# A nanobody on the surface of a response regulator receiver domain

The surface this nanobody covers is made of a helix rich in valine and alanine, the strand beside it, and another helix bearing arginine and glutamate. It belongs to a response regulator receiver domain from Terriglobia.

Target sequence: MAKLLLAEDDEFSRDMLVRRLERSGYETLAAPDGREAWRLARLHRPDLILMDLDMPVMDGRTAIRKLKSDPLTSPIPIIVLTAHTSVEDVAGAVGAGCQAYEAKPIVFRRLLERIEGLLQAVRPE

Starting nanobody: QVQLQESGGGLVQAGSSLRLACAATGSISRFDFLGWYRQAPGKQRGMVAIINSGGDTAYADSVKGRFTISRDNAKNTVYLQMNSLKPEDTATYYCHALNLGGPSLPSNNYMYWGQGTQVTVSS

This is the structural model for those sequences.
């Protein structure tokens, strides 16, 4: 069973998305900010990370760079989930190393397809 | 399926100019974002320049005033004019295309990378 890490600062959105992902067959860890996301990723080694960009303490772009610079976590694919779509926001997240960029509001069926596609690319069989 | 094909890289001396081009082919006719990213050996890939469908641009500080991104929407092609090249510009340059899927867009036509073109700037 694949393990996901969701980093999202809004408690209601975080709890709702965790429930939907678990109903879809994923084990899901949740973090309220980028620092906790980085800590949990190193500790639990999830198969994929869902990362909001606009978070307190450590924003998602900084968290992505830290994760991608650490050999322990750099192979983990990262999907950005965000309402921010300026050229600066997109370039920052892509430049930091995300594998996908999903604009809010989230279309859950599309998110699931992206998750499955990235998990298969990492684990082809 | 969408493919991105870069061209225009090469070996040049410092102070020279190059123009990179990246053509998108396949079933999607337009991207929300087109851009250039570069990666030197042992370093993380970094943004060079990005342009959206409305013409908004952003550049890395290290290339501002020297590089210009432009797009031809009719051809789904993005260009990077690189002037006053420096040895630190040496990298593999990757074309990137992104379409922000709304509720009505297929999720499988979302983010694409080219294979990269080498730019080497000798002193």
């Amino acid at each position: 069973m694949a393990k996901l890490l969701l980093a999202e600062d809004d408690e209601f959105s975080r709890d709702m998305l965790v429930r939907r992902l678990e109903r879809s067959g994923y084990e899901t860890l949740a973090a309220p900010d980028g620092r906790e996301a980085w800590r949990l990723a190193r500790l639990h080694r999830p198969d994929l990370i869902l990362m909001d960009l606009d978070m307190p303490v450590m924003d998602g772009r900084t968290a992505i760079r830290k994760l991608k610079s650490d050999p322990l976590t750099s192979p983990i694919p990262i999907i950005v989930l965000t309402a921010h779509t300026s050229v600066e926001d997109v370039a920052g997240a892509v430049g930091a190393g995300c594998q996908a960029y999903e604009a809010k509001p989230i279309v859950f069926r599309r998110l699931l397809e992206r998750i499955e596609g990235l998990l298969q690319a990492v684990r082809p069989e | 399926q969408v493919q991105l094909q870069e061209s225009g890289g090469g070996l040049v001396q410092a102070g020279s100019s190059l123009r990179l081009a990246c053509a998108a082919t396949g079933s999607i006719s337009r991207f929300d974002f087109l851009g250039w990213y570069r990666q030197a050996p042992g370093k993380q890939r970094g943004m060079v320049a990005i342009i959206n469908s409305g013409g908004d641009t952003a550049y890395a500080d290290s290339v501002k005033g020297r590089f210009t991104i432009s797009r031809d929407n009719a051809k789904n092609t993005v260009y990077l004019q690189m002037n006053s090249l420096k040895p630190e510009d040496t990298a593999t340059y990757y074309c990137h295309a992104l379409n922000l899927g709304g509720p009505s867009l297929p999720s499988n036509n979302y983010m694409y990378w080219g294979q990269g073109t080498q730019v080497t700037v000798s002193s």

Nothing here is measured: every structure and every effect on binding is a model's prediction. Numbering is sequential along each chain and follows no antibody scheme. Each variant is built on the running best, initially the starting nanobody.

## CDR1 against the nonpolar helix

The first mutation puts alanine in place of Phe33, in the binder's CDR1. Set against the running best, the variant is predicted to bind far more weakly, so Phe33 stays. The ring rests on target Val87 and Val90, whereas alanine keeps no lasting contact. Binder Ile50 also loses target Val90, Asp56 loses Val87, and Gly102 loses its backbone hydrogen bond to Arg110. A methyl group is probably too small to cover the two valines.

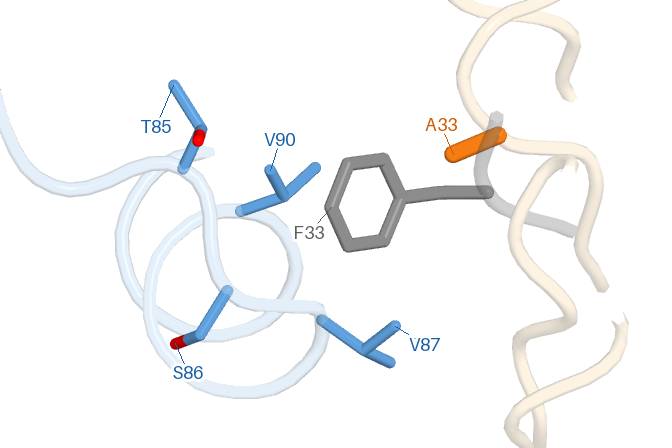
Alanine in place of binder Phe33 near target Thr85, Ser86, Val87 and Val90, with the old side chain gray, the new one orange and target residues blue. The close-ups each come from a single predicted structure, whose polar contacts are dashed; only those that persist from model to model count as bonds in the text.

## CDR3 along the strand

Once proline is in place of Leu105 and phenylalanine in place of Tyr110, both in the binder's CDR3, predicted affinity is higher. Both are carried forward.

Binder position 105 trades a glancing contact with target Arg110 for one with Glu113. Binder Tyr110 lies against target Ala100, Tyr101, Glu102 and Arg114 and hydrogen-bonds to the strand's backbone, while phenylalanine, lacking the hydroxyl, only grazes Arg114. Elsewhere, binder Tyr37 gains target Ala91, and binder Ser107 loses a backbone hydrogen bond to Arg114. These contacts do not readily explain the gain, and neither mutation can be credited alone.

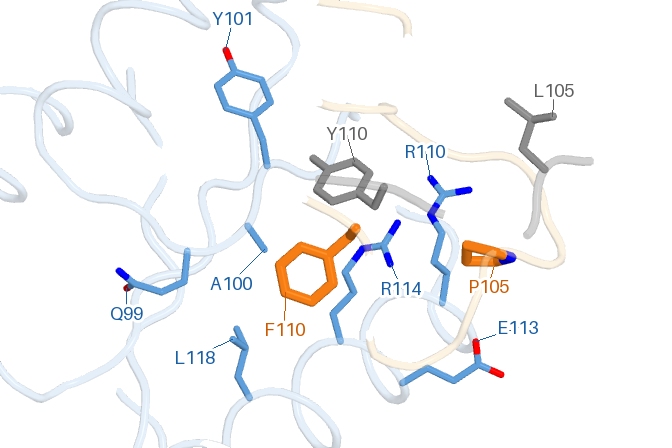
Phenylalanine in place of binder Tyr110 and proline in place of Leu105, with target residues including Tyr101, Arg110, Glu113 and Arg114.

Phenylalanine in place of Met111, near the end of CDR3, is expected to improve binding and joins the running best. Methionine meets target Gln99 and Ala100; the ring keeps both and adds Val94, Cys98 and Tyr101. Binder Leu98 and Leu100 also settle against target Val90 and Ala103, respectively. A broad, rigid side chain seems to fill the space between helix and strand better than a slender, flexible one.

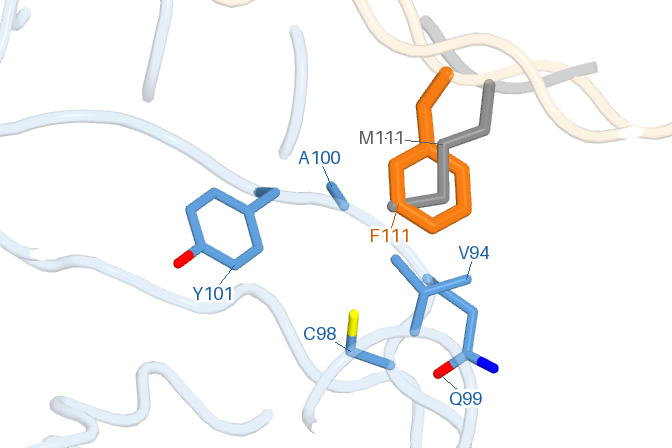
Phenylalanine in place of binder Met111, with target Val94, Cys98, Gln99, Ala100 and Tyr101.

## CDR2 and CDR3, on and off the nonpolar helix

Relative to the running best, a variant with valine in place of Ile50 in CDR2 and aspartate in place of Asn108 in CDR3 probably binds about the same. Neither is kept. Valine, one carbon smaller, holds target Val87 and Ala91 but no longer reaches Val90, and binder Asn52 slips off Val87. Binder position 108 has no stable partner either way. A little trimming here appears tolerable.

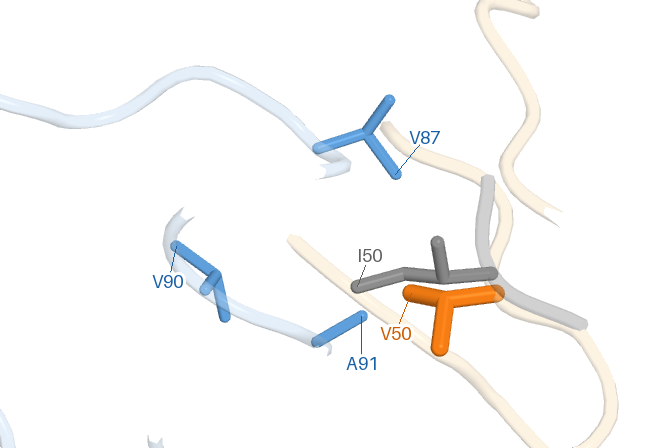
Valine in place of binder Ile50, with target Val87, Val90 and Ala91.

Alanine in place of Thr57 in CDR2, together with threonine in place of Ser104 in CDR3, probably impairs binding, and the pair is dropped. Before and after, binder position 57 only brushes target Val87 and position 104 has no lasting contact. The losses lie elsewhere: binder Tyr37 leaves target Ala91, and binder Asp56 leaves Val87. The effect may be indirect, and it cannot be assigned to either mutation.

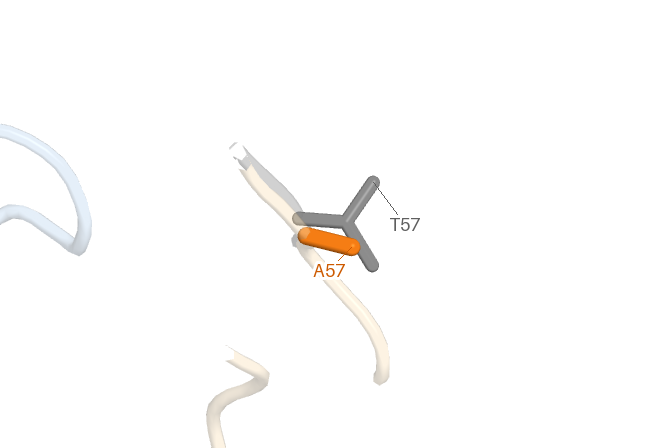
Alanine in place of binder Thr57, with no target residue near enough to draw.

Now take serine in place of Thr57 with isoleucine in place of Leu98 in CDR3. Against the running best, this variant is computed to bind far more weakly and is discarded. Serine skims target Val87 just as threonine does. Leucine, however, sits against target Val90 and Tyr101, while isoleucine hardly reaches Val90 and Val94. Binder Tyr37 loses target Ala91 and Gly95, and Asp56 loses Val87. Isoleucine branches closer to the backbone and may fit poorly, although the serine could share the blame.

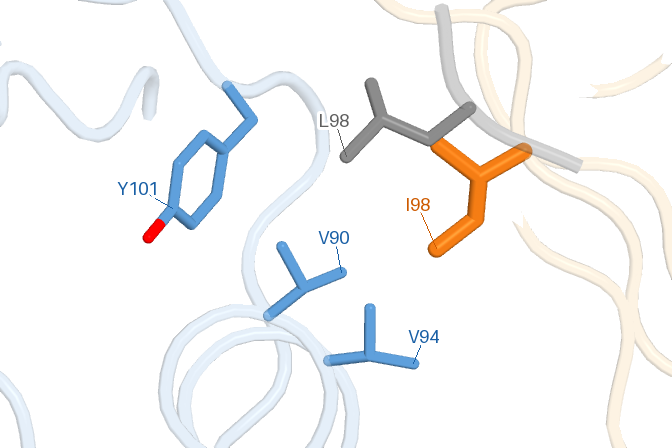
Isoleucine in place of binder Leu98, with target Val90, Val94 and Tyr101.

With phenylalanine in place of His96, at the base of CDR3, modelled affinity is much lower, so histidine stays. Either ring meets target Val94. Binder Phe33 gains target Ser86 and Phe110 gains Arg114, but binder Tyr37 loses target Ala91 and Gly95, and Ala58 loses Glu88. One reading is that the larger, nonpolar ring shifts how the nanobody sits on the helix.

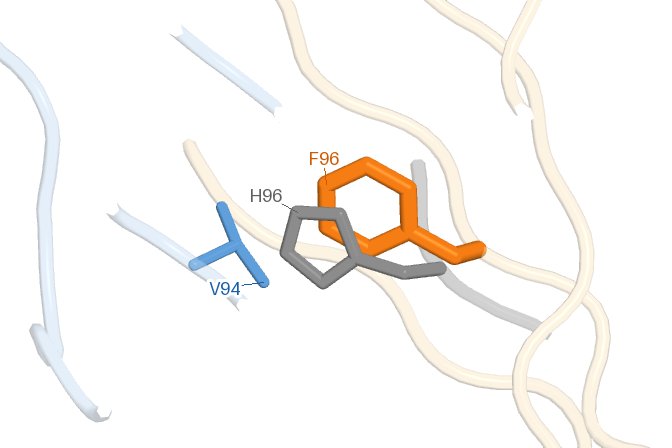
Phenylalanine in place of binder His96, with target Val94.

Combining valine in place of Ile50 with alanine in place of Thr57, both in CDR2, is expected to leave binding about as it is. The running best stands. Valine again gives up target Val90, and alanine lightly touches Val87 and Glu88. Binder Asp56, Leu98 and Phe111 lose target Val87, Val90 and Tyr101, respectively. Some contacts can evidently go with little predicted cost.

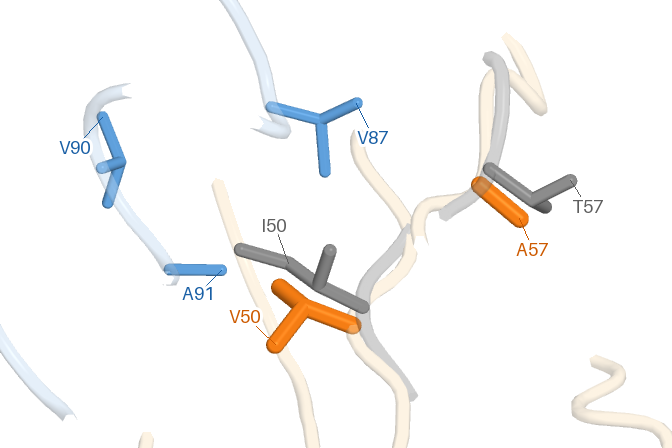
Valine in place of binder Ile50 and alanine in place of Thr57, with target Val87, Val90 and Ala91.

## CDR3 across the strand and the charged helix

Compared with the running best, a CDR3 with threonine in place of Ser104 and aspartate in place of Asn108 probably gives much the same binding, and it is not adopted. Binder position 104 still has no steady partner. The aspartate only grazes target Arg110, despite their opposite charges, and framework Gln44 gains a hydrogen bond to target Arg65. Binder Thr104 and Ala57 have now each appeared in a neutral variant, so their joint penalty may depend on the combination.

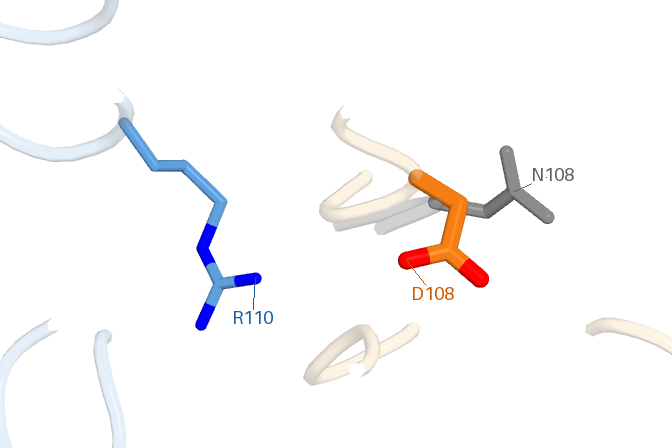
Aspartate in place of binder Asn108, with target Arg110.

Valine in place of binder Thr57, paired with glutamine in place of Phe110, probably makes little difference to binding, and neither is retained. Valine keeps the faint contact with target Val87. Where phenylalanine only brushes target Arg114, glutamine lies against Arg114 and Tyr101 and hydrogen-bonds to the latter's backbone. Meanwhile binder Leu98 loses target Val90 and Tyr101, and Leu100 loses target Ala103. Gains and losses may cancel.

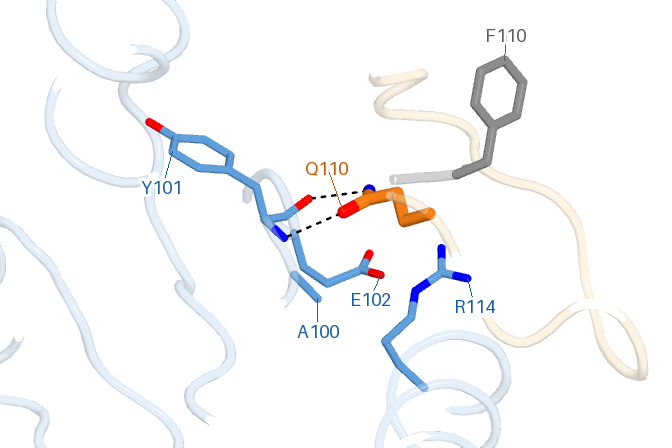
Glutamine in place of binder Phe110, with target Ala100, Tyr101, Glu102 and Arg114.

So how does isoleucine in place of binder Phe111 compare with the running best? It is predicted to bind far more weakly, and phenylalanine stays. Isoleucine retains target Cys98, Gln99 and Ala100 but misses Val94 and Tyr101. Binder Phe110 gains target Arg114, but binder Asn109 loses its hydrogen bond to that arginine, and Tyr37 loses target Ala91 and Gly95. Together with the methionine comparison, this suggests that the site needs the ring's shape as well as its hydrophobicity.

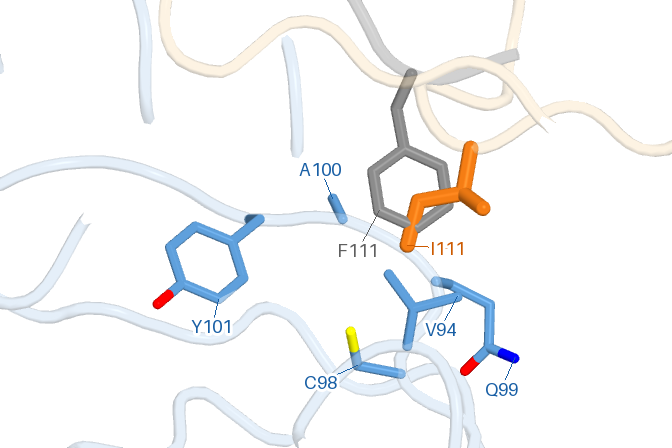
Isoleucine in place of binder Phe111, with target Val94, Cys98, Gln99, Ala100 and Tyr101.

Once phenylalanine is in place of Pro103 and tyrosine in place of Ser107, in the middle of CDR3, computed affinity is higher. Both enter the running best.

Proline scarcely reaches target Val107, whereas phenylalanine rests against it. Serine meets target Arg110, whereas tyrosine spreads over target Val107, Arg109, Arg110 and Glu113. Binder Asn109 switches its hydrogen bond from target Arg114 to Glu102, and Phe111 loses target Tyr101. Arginine and glutamate have nonpolar stems, so rings can plausibly cover both these and the nearby valine. The share due to each mutation is unknown.

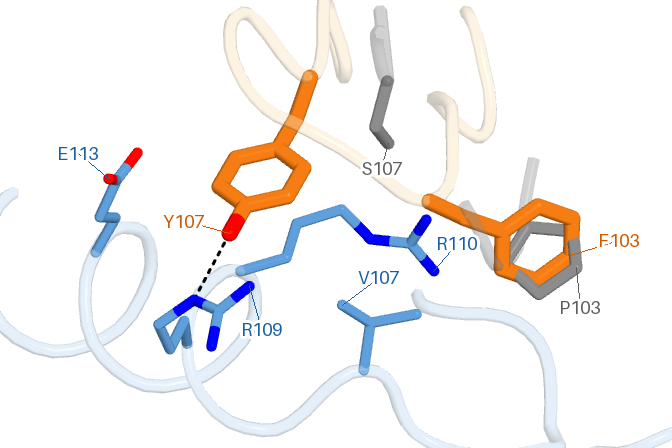
Tyrosine in place of binder Ser107 and phenylalanine in place of Pro103, with target Val107, Arg109, Arg110 and Glu113.

On this background, isoleucine in place of binder Phe111 is expected to weaken binding greatly, and it is again rejected. This time it keeps the ring's partners, target Val94, Cys98, Gln99 and Ala100, and adds a hydrogen bond between its backbone and that of Gln99. Binder Phe110 gains target Arg114 and Leu118. However, binder Tyr37 loses target Ala91, Tyr107 loses target Arg109, and Gln44 loses its hydrogen bond to the backbone of target Arg65. The local contacts do not explain the penalty; perhaps the ring helps seat the whole binder.

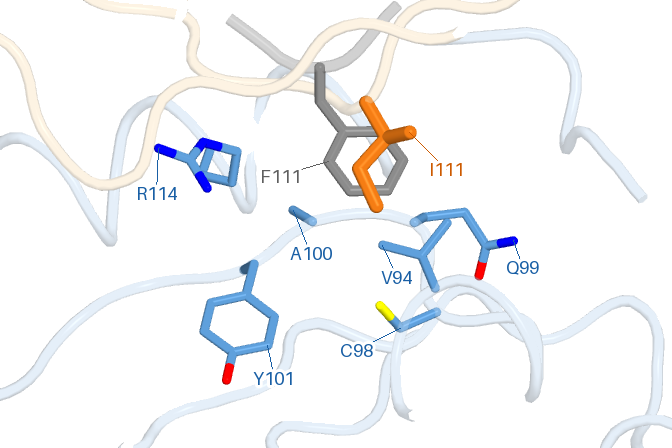
Isoleucine in place of binder Phe111, with target Val94, Cys98, Gln99, Ala100, Tyr101 and Arg114.

Relative to the running best, the variant with tryptophan in place of binder Tyr107 probably binds about equally well, so tyrosine remains. Both rings cover target Val107, Arg109, Arg110 and Glu113, and tryptophan adds a hydrogen bond to Glu113. That bond may do little more than replace one the glutamate makes with water.

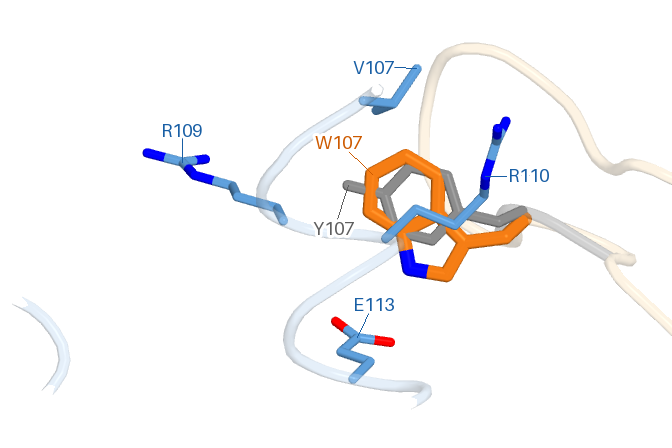
Tryptophan in place of binder Tyr107, with target Val107, Arg109, Arg110 and Glu113.

Arginine in place of Gly101 with histidine in place of Gly102, both in CDR3, probably impairs binding severely, and the glycines are kept. Binder position 101 only skims target Arg110 either way. Histidine leans on that arginine but lacks the backbone hydrogen bond Gly102 makes to it. Binder Tyr107 loses target Arg109, and binder Asn109 loses both target Arg110 and its hydrogen bond to Glu102. The loop may need backbone angles that favor glycine, or the added positive charge may be unwelcome near the target's arginines.

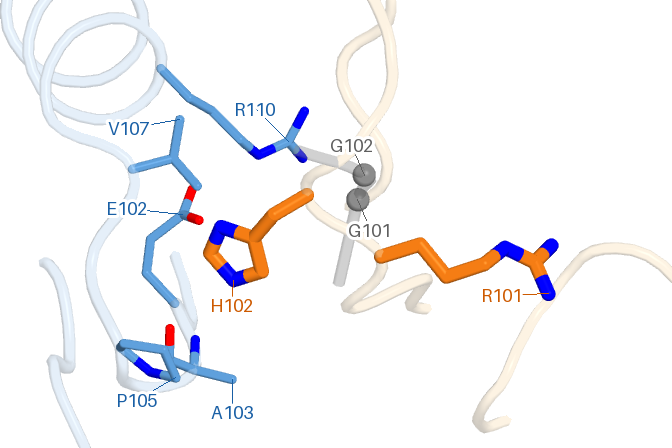
Arginine in place of binder Gly101 and histidine in place of Gly102, with target Glu102, Ala103, Pro105, Val107 and Arg110.

## The whole interface

The overall best design carries Phe103, Pro105, Tyr107, Phe110 and Phe111, all in CDR3. It is predicted to bind far better than the starting nanobody, and its interface is modelled with confidence.

Final sequence: QVQLQESGGGLVQAGSSLRLACAATGSISRFDFLGWYRQAPGKQRGMVAIINSGGDTAYADSVKGRFTISRDNAKNTVYLQMNSLKPEDTATYYCHALNLGGFSPPYNNFFYWGQGTQVTVSS

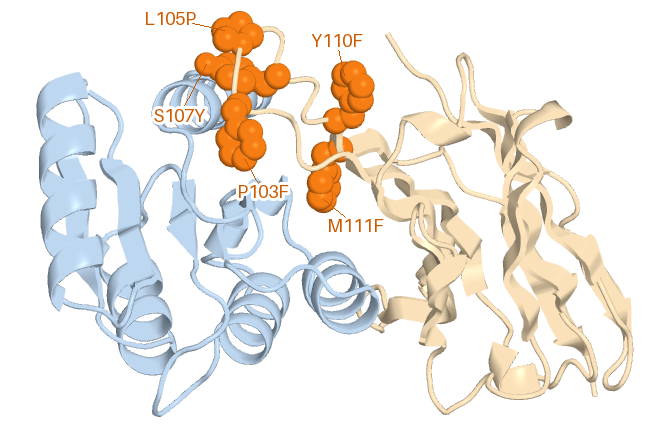
The final complex, with the target pale blue, the binder pale orange and side chains that differ from the start as orange spheres.

On the target's nonpolar helix and strand, the predictions favor closely fitted side chains: phenylalanine at binder positions 33 and 111, histidine at 96 and, less certainly, leucine at 98. Framework Tyr37 deserves attention too, since its contact with target Ala91 disappears in most variants predicted to be weaker. Toward the charged helix, they favor phenylalanine at binder position 103 together with tyrosine or tryptophan at 107, and an intact glycine pair at 101 and 102.

The predictions argue against shrinking binder Phe33 to alanine, putting phenylalanine at 96 or isoleucine at 111, and replacing both glycines with bulky residues. Variants that add a hydrogen bond at binder position 107 or 110 show no computed gain. On this surface, the predictions reward well-placed aromatic rings that leave the neighboring packing largely intact.